Client: This site on a CheY-like chemotaxis protein from Alphaproteobacteria sets a phenylalanine and a leucine among acidic side chains. How does a binder cover something greasy while satisfying the charges around it?

The target is MPGAKGPLAGRCILIVEDEFLIAEVMEEWLSGAGAEVIGPVPSVEQALELLEKPGKALDGAVLDVNLGRGETAYPIANRLNERGVPYIFATGDVRIIDDPEHRKRVRLEKPVTRTQLLRALEMLLKTRASS

The starting minibinder is SGEELARRARAKRLREALERLKEDLARRPPGALKVIATRAGVAEIEALLDRGEVKEAVDLYRDVMKPYRQ

Here is the predicted structure of the unmutated complex.
């Protein structure tokens, strides 16, 4: 099966992105690389709702920093930190002010390419898989 | 079937995106030509979704949103 092969095979990844078409493209890329995609969801509320459900453990997440309507993904990132789930940020705003709690996270500038996203996730999950 | 579930989930996400778009449009001047055109496009997308034509609805959404992605 296509989903059983690829650099993200067997990984469970959350996508949080408020723009439908961007989320569609990201889901296609990750699924094509073998990942199981959770979501996509467009908001902090829906993301936190998913994170509260018992069930399959997340291996990682891709978070759009700006979710529209003045929302940022930082509350989601904080919850992922509490659960030990690694994540990367995608951002279209180069003027984002430093956030000390999230400064060390991988940040991808939009528009994000398939190669950039997959490579960032591979690197992220490699450090978590414990050699 | 898993394919039917995926199709329904996609339609649901698109409907949610349309609702958010309508909320954003409500904050703009209602007589702006761009707002009027976008609302007409949304109505067409909703009609396609009501008929179960999800792929067509996504394609039209892409066209409707093209001016906003520049």
């Amino acid at each position: 099966m296509p989903g059983a092969k690829g650099p993200l095979a067997g990984r469970c990844i959350l996508i949080v992105e408020d723009e439908f078409l961007i989320a569609e493209v990201m889901e296609e890329w990750l699924s094509g690389a073998g990942a199981e995609v959770i979501g996509p969801v467009p908001s902090v509320e829906q993301a936190l709702e998913l994170l509260e459900k018992p069930g399959k453990a997340l291996d990682g997440a891709v978070l759009d920093v700006n979710l529209g309507r003045g929302e940022t993904a930082y509350p989601i990132a904080n919850r992922l930190n509490e659960r030990g789930v690694p994540y990367i940020f995608a951002t279209g705003d180069v003027r984002i002010i430093d956030d000390p709690e999230h400064r060390k996270r991988v940040r991808l500038e939009k528009p994000v390419t398939r190669t950039q996203l997959l490579r960032a996730l591979e690197m992220l999950l490699k450090t978590r898989a414990s050699s | 079937s898993g394919e039917e579930l995926a199709r329904r989930a996609r339609a649901k996400r698109l409907r949610e995106a349309l609702e958010r778009l309508k909320e954003d449009l409500a904050r703009r001047p209602p007589g702006a030509l761009k707002v009027i055109a976008t609302r007409a496009g949304v109505a067409e997308i909703e009609a396609l979704l009501d008929r179960g034509e999800v792929k067509e609805a996504v394609d039209l959404y892409r066209d409707v949103m093209k001016p906003y992605r520049q």

Consultant: Every structure and outcome here is computed rather than measured. Initially, binder helices 1 and 3 surround target Phe20, helix 3 covers target Leu21, and helix 1 arginines pair with target Glu24 and Glu27.

Client: What about the binder mutations Ala6Lys/Arg20Lys, in helix 1?

Consultant: Ala6 has no steady partner, while Arg20 hydrogen-bonds to target Leu67's backbone and sits near target Arg69. The variant is a better predicted binder and becomes the running best. Lys20 forms a salt bridge with target Asp18, and Lys6 makes no lasting contact here. Trading repulsion for attraction probably helps.

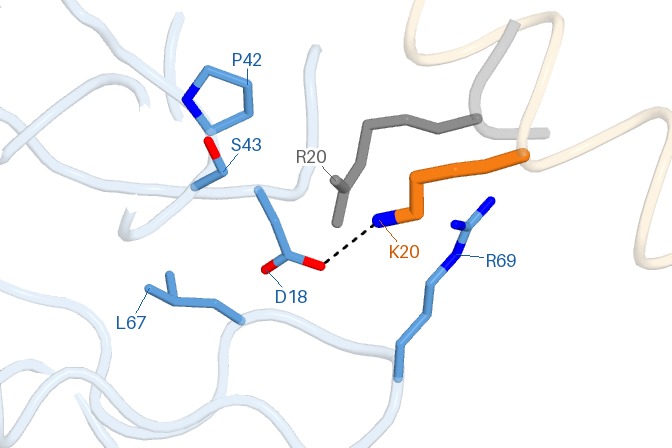
Arg20Lys near target Asp18, Leu67 and Arg69, with the old side chain gray, the new orange and target residues blue. Throughout, dashed lines are the polar contacts of just the one model drawn; the text follows the consensus of the predictions, so the two can differ.

Client: And Arg10His/Arg13Tyr/Glu16His, along that helix?

Consultant: Arg10 pairs with target Glu24. Arg13 bridges target Glu24 and Glu27 and lies against Phe20 and Pro40, while binder Glu16 hydrogen-bonds to target Gln46. This is a far poorer predicted binder. It has no reliable placement, perhaps because those salt bridges go.

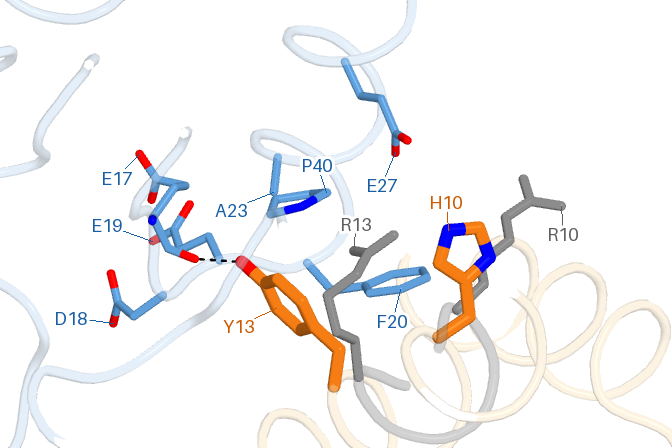
Arg13Tyr/Arg10His near target Phe20, Glu27 and Pro40.

Client: Lys12Gln/Arg13Phe/Leu14His?

Consultant: Flanking Arg13 and its salt bridges, Lys12 grazes target Gln46 and Leu14 rests on target Phe20. The result is a much poorer predicted binder. No clear arrangement emerges; lost charge and lost nonpolar packing could both contribute.

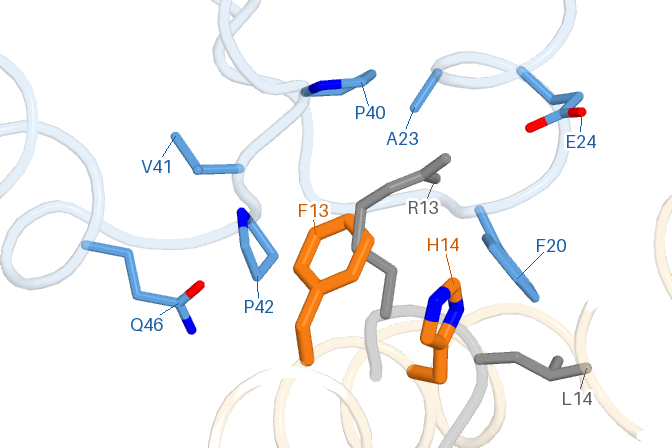
Arg13Phe/Leu14His near target Phe20, Glu24 and Pro40.

Client: What of smaller side chains, Arg13Ser/Leu14Ala?

Consultant: Both originals cover target Phe20. Shrinking them gives a far poorer predicted binder. Its docking is uncertain, plausibly because the ring loses cover and the acids lose a partner.

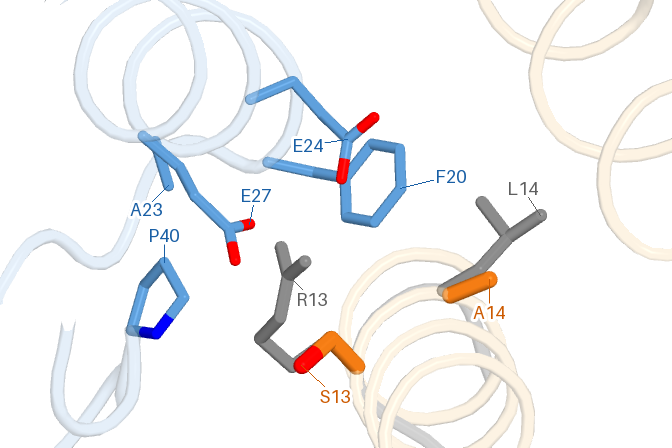
Arg13Ser/Leu14Ala, overlaid on the earlier pose, near target Phe20 and Glu24.

Client: How does Pro29Asp/Arg39Trp fare?

Consultant: Neither loop residue Pro29 nor Arg39 in helix 2 steadily touches the target. This is a better predicted binder, and both mutations carry forward. Binder Arg69 gains a salt bridge with target Glu19, but the new residues make no steady contacts that explain the improvement.

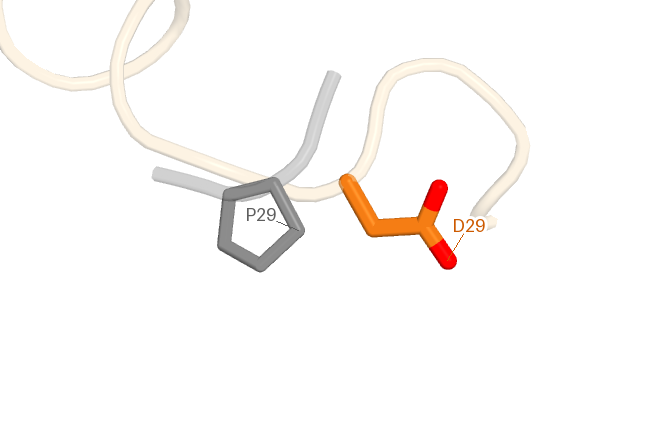
Pro29Asp, with no target residue close enough to draw.

Client: Arg13Ala/Val58Ile/Arg69Ala?

Consultant: Arg13 and helix 3's Val58 touch target Phe20, and binder Arg69 holds that new bridge. The round yields a far poorer predicted binder. It lacks a dependable pose, possibly from losing salt bridges on both helices.

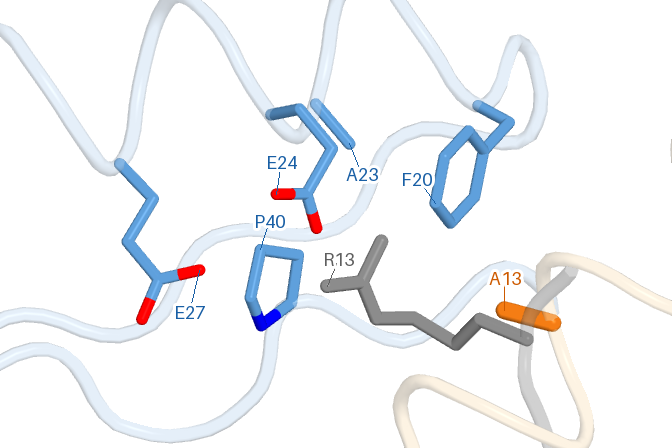
Arg13Ala near target Phe20, Glu24 and Glu27.

Client: And Arg10His/Arg13Asn?

Consultant: Both arginines pair with target Glu24. Replacing them makes a much poorer predicted binder. It cannot be placed confidently, perhaps because that acid loses both partners.

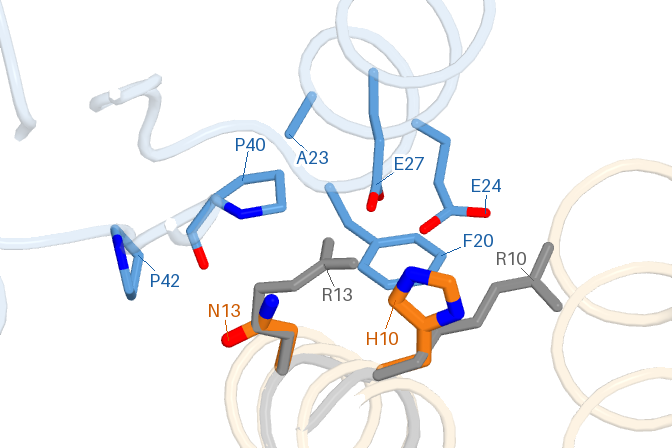
Arg13Asn/Arg10His, overlaid on the earlier pose, near target Phe20, Glu24 and Glu27.

Client: What about Arg13Asn/Gly31Arg/Ile36Arg?

Consultant: Arg13 bridges the target's acids; loop Gly31 and helix 2's Ile36 have no steady partners. This better predicted binder becomes the running best. Asn13 still touches target Phe20 and hydrogen-bonds to target Pro40's backbone, while the new arginines stay unengaged. That bond may compensate for the lost bridges, which points to Arg10His as the previous round's likely problem.

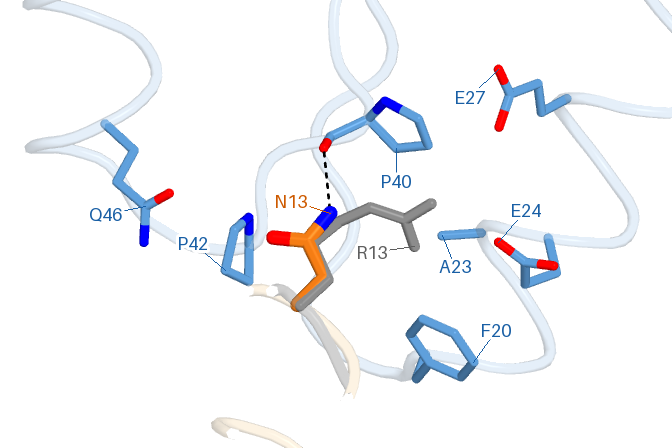
Arg13Asn near target Phe20 and Pro40.

Client: Arg10Ala/Glu23Asn?

Consultant: Arg10 pairs with target Glu24, and Glu23, also in helix 1, with target Arg69. The design is a far poorer predicted binder. No convincing complex forms, suggesting that at least one of these bridges matters.

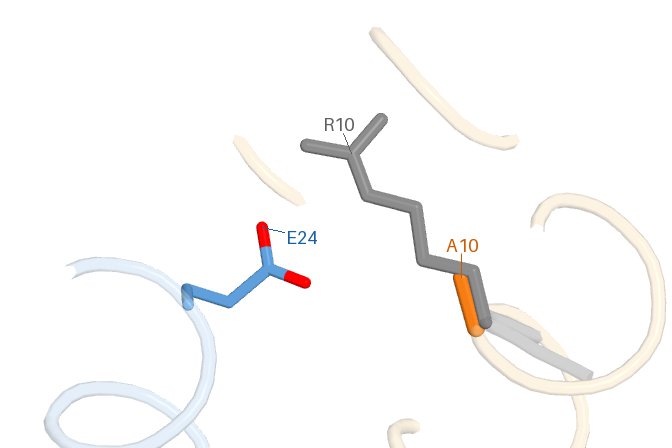
Arg10Ala, overlaid on the earlier pose, beside target Glu24.

Client: How about Lys12Leu/Ala17Leu?

Consultant: Lys12 brushes target Gln46, and Ala17 sits against target Phe20. The leucines give a much poorer predicted binder. Its position is unresolved; Leu17 may be too bulky beside the ring.

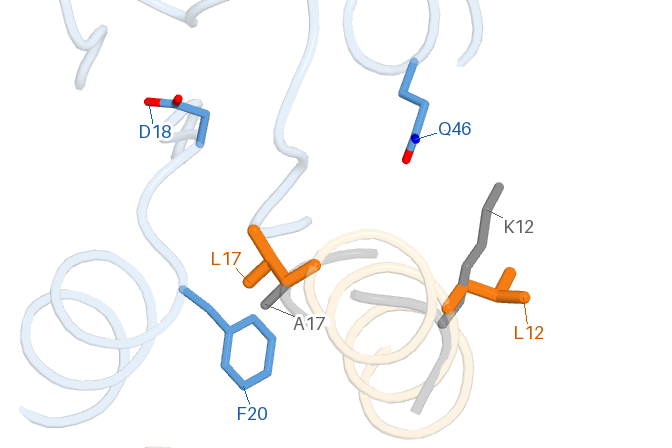
Ala17Leu/Lys12Leu near target Asp18, Phe20 and Gln46.

Client: And aromatics, Lys6Trp/Arg10Tyr?

Consultant: In the running best, Lys6 now pairs with target Glu27 and hydrogen-bonds to the backbone of target Val37 and Gly39. Arg10 holds target Glu24. This variant is a far poorer predicted binder. It finds no trustworthy pose, presumably because neutral rings cannot replace those charges.

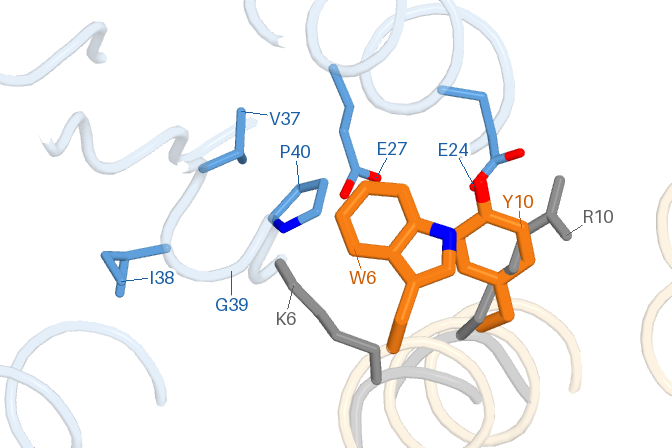
Lys6Trp/Arg10Tyr, overlaid on the earlier pose, near target Glu24, Glu27 and Val37.

Client: Glu16Arg/Val58Leu?

Consultant: Glu16 hydrogen-bonds to target Gln46, and Val58 meets target Phe20. Out comes a much poorer predicted binder. Arg16 lies against target Pro42, Leu58 still meets the ring, and Arg10 gains a bridge to target Glu27. The lost hydrogen bond or altered packing may outweigh that gain.

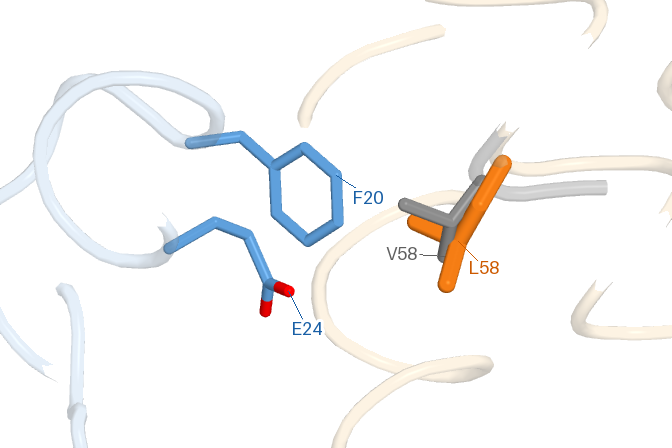
Val58Leu near target Phe20 and Glu24.

Client: What does Lys6Asn/Asn13Phe/Glu16Gln do?

Consultant: The originals make polar links to target Glu27, Pro40 and Gln46, respectively. It is a far poorer predicted binder. Phe13 touches a broad patch around target Phe20 and Pro40, Asn6 keeps the backbone bonds, and Gln16 skims target Pro42. However, the binder shifts and loses bridges to target Glu19, Glu27 and Arg69, which extra packing apparently cannot repay.

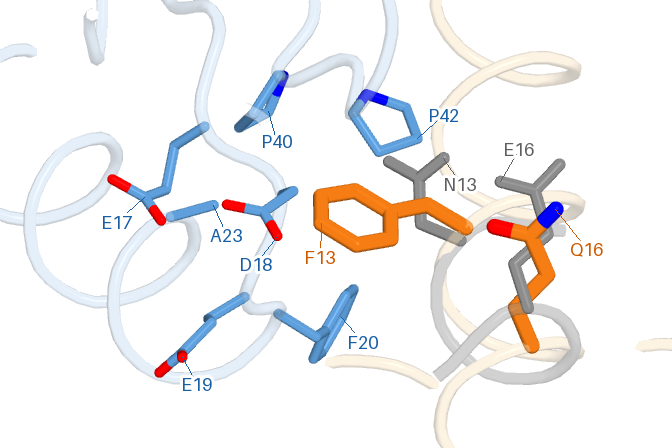
Asn13Phe/Glu16Gln near target Phe20, Pro40 and Pro42.

Client: In helix 3, Arg62Val/Arg69Tyr?

Consultant: Arg62 leans on target Leu21, and binder Arg69 pairs with target Glu19. The swap produces a much poorer predicted binder. Both new residues touch target Leu21, so the cost may be lost positive charge near an acidic surface.

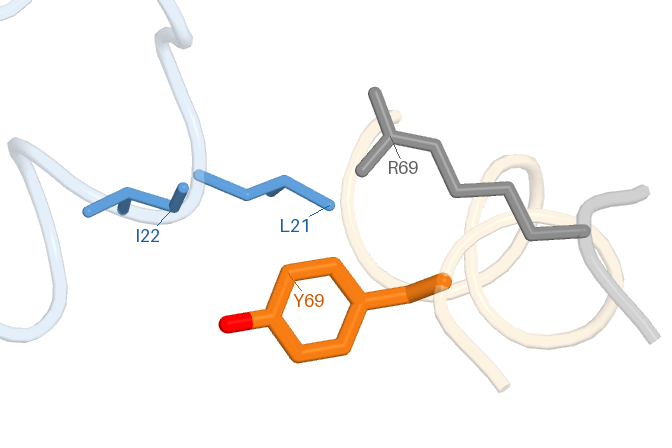
Arg69Tyr near target Leu21 and Ile22, with the old binder overlaid on the new pose.

Client: Tyr61Trp/Arg62Ile?

Consultant: Tyr61 spans target Phe20 and Leu21, and Arg62 shares that leucine. This is a far poorer predicted binder. Its placement is unreliable, with ring size and lost charge both possible causes.

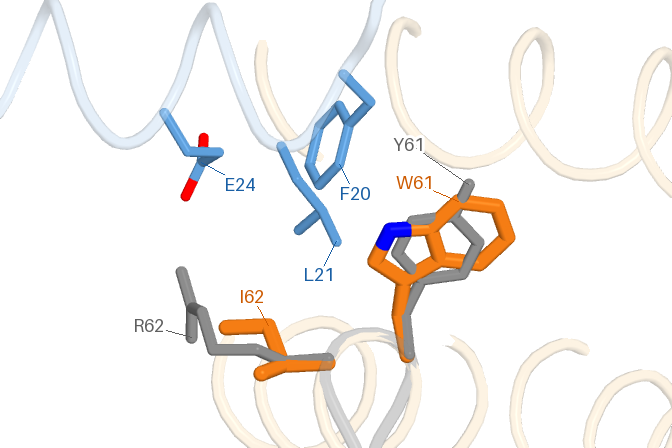
Arg62Ile/Tyr61Trp, overlaid on the earlier pose, near target Phe20, Leu21 and Glu24.

Client: And Lys6Gln/Glu16Asp?

Consultant: Lys6 grips target Glu27 and nearby backbone, while Glu16 reaches target Gln46. The pair makes a much poorer predicted binder. Gln6 retains only a hydrogen bond to target Glu27, Asp16 hardly reaches target Gln46, and binder Arg69 trades target Glu19 for Leu21. Charge and reach may both matter.

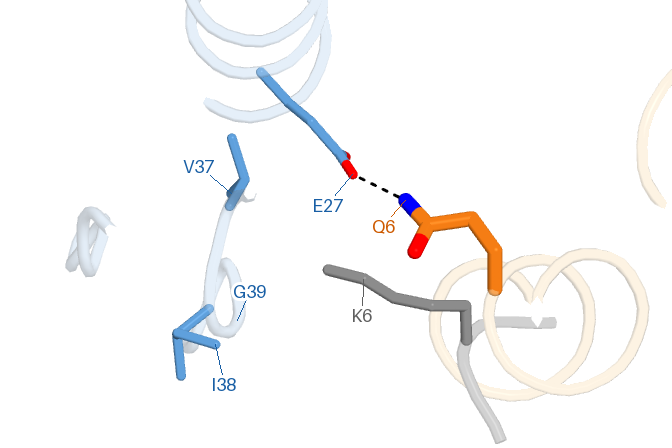
Lys6Gln near target Glu27, Val37 and Gly39.

Client: What about Ala9Leu/Asp24Lys?

Consultant: Neither helix 1 residue has a steady target partner in the running best. The variant is a better predicted binder, and both mutations stay. Leu9 settles against target Gly39, Lys24 makes no lasting contact, and binder Arg69 loses its bridge to target Glu19. The added packing may help, though its effect is not isolated.

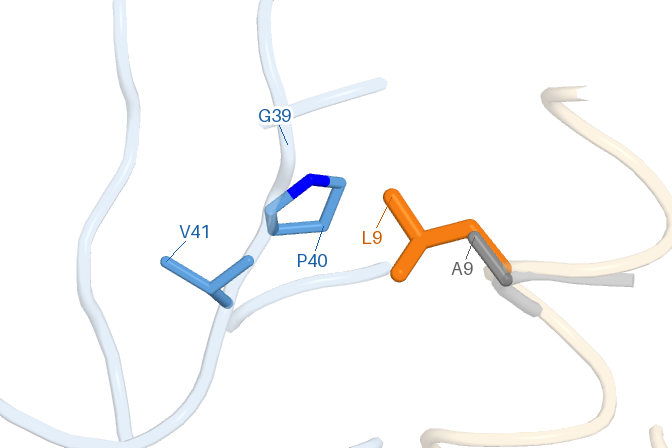
Ala9Leu near target Gly39, Pro40 and Val41.

Client: Which design is best overall?

Consultant: That one, a far better predicted binder than the start, with a confidently modelled interface. It carries Ala6Lys/Ala9Leu/Arg13Asn/Arg20Lys/Asp24Lys/Pro29Asp/Gly31Arg/Ile36Arg/Arg39Trp.

Its sequence is SGEELKRRLRAKNLREALEKLKEKLARRDPRALKVRATWAGVAEIEALLDRGEVKEAVDLYRDVMKPYRQ

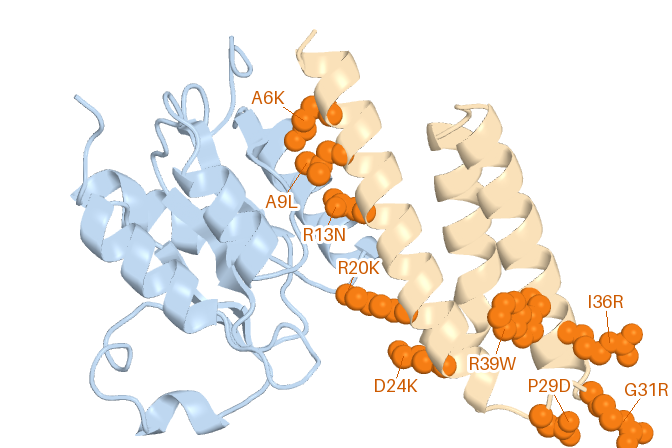
The final complex, target pale blue and binder pale orange, with side chains that differ from the start as orange spheres.

Client: So what does this target want?

Consultant: The predictions favor snug cover for target Phe20 from binder Leu14, small Ala17, Val58 and aromatic Tyr61, with binder Tyr61, Met65 and Arg69 over target Leu21.

Around that core they favor complementary charges: binder Lys6 for target Glu27, Arg10 for target Glu24, Arg62 for target Glu24 and Glu28, and Glu23 for target Arg69. Binder Lys6, Asn13 and Lys20 hydrogen-bond to the target's backbone, Glu16 reaches target Gln46, and Leu9 covers target Gly39.

They disfavor removing binder Arg10, neutralizing positions 6 or 62, replacing Glu16, and adding bulk around target Phe20. Because the mutations come in groups, each of these warnings remains an inference.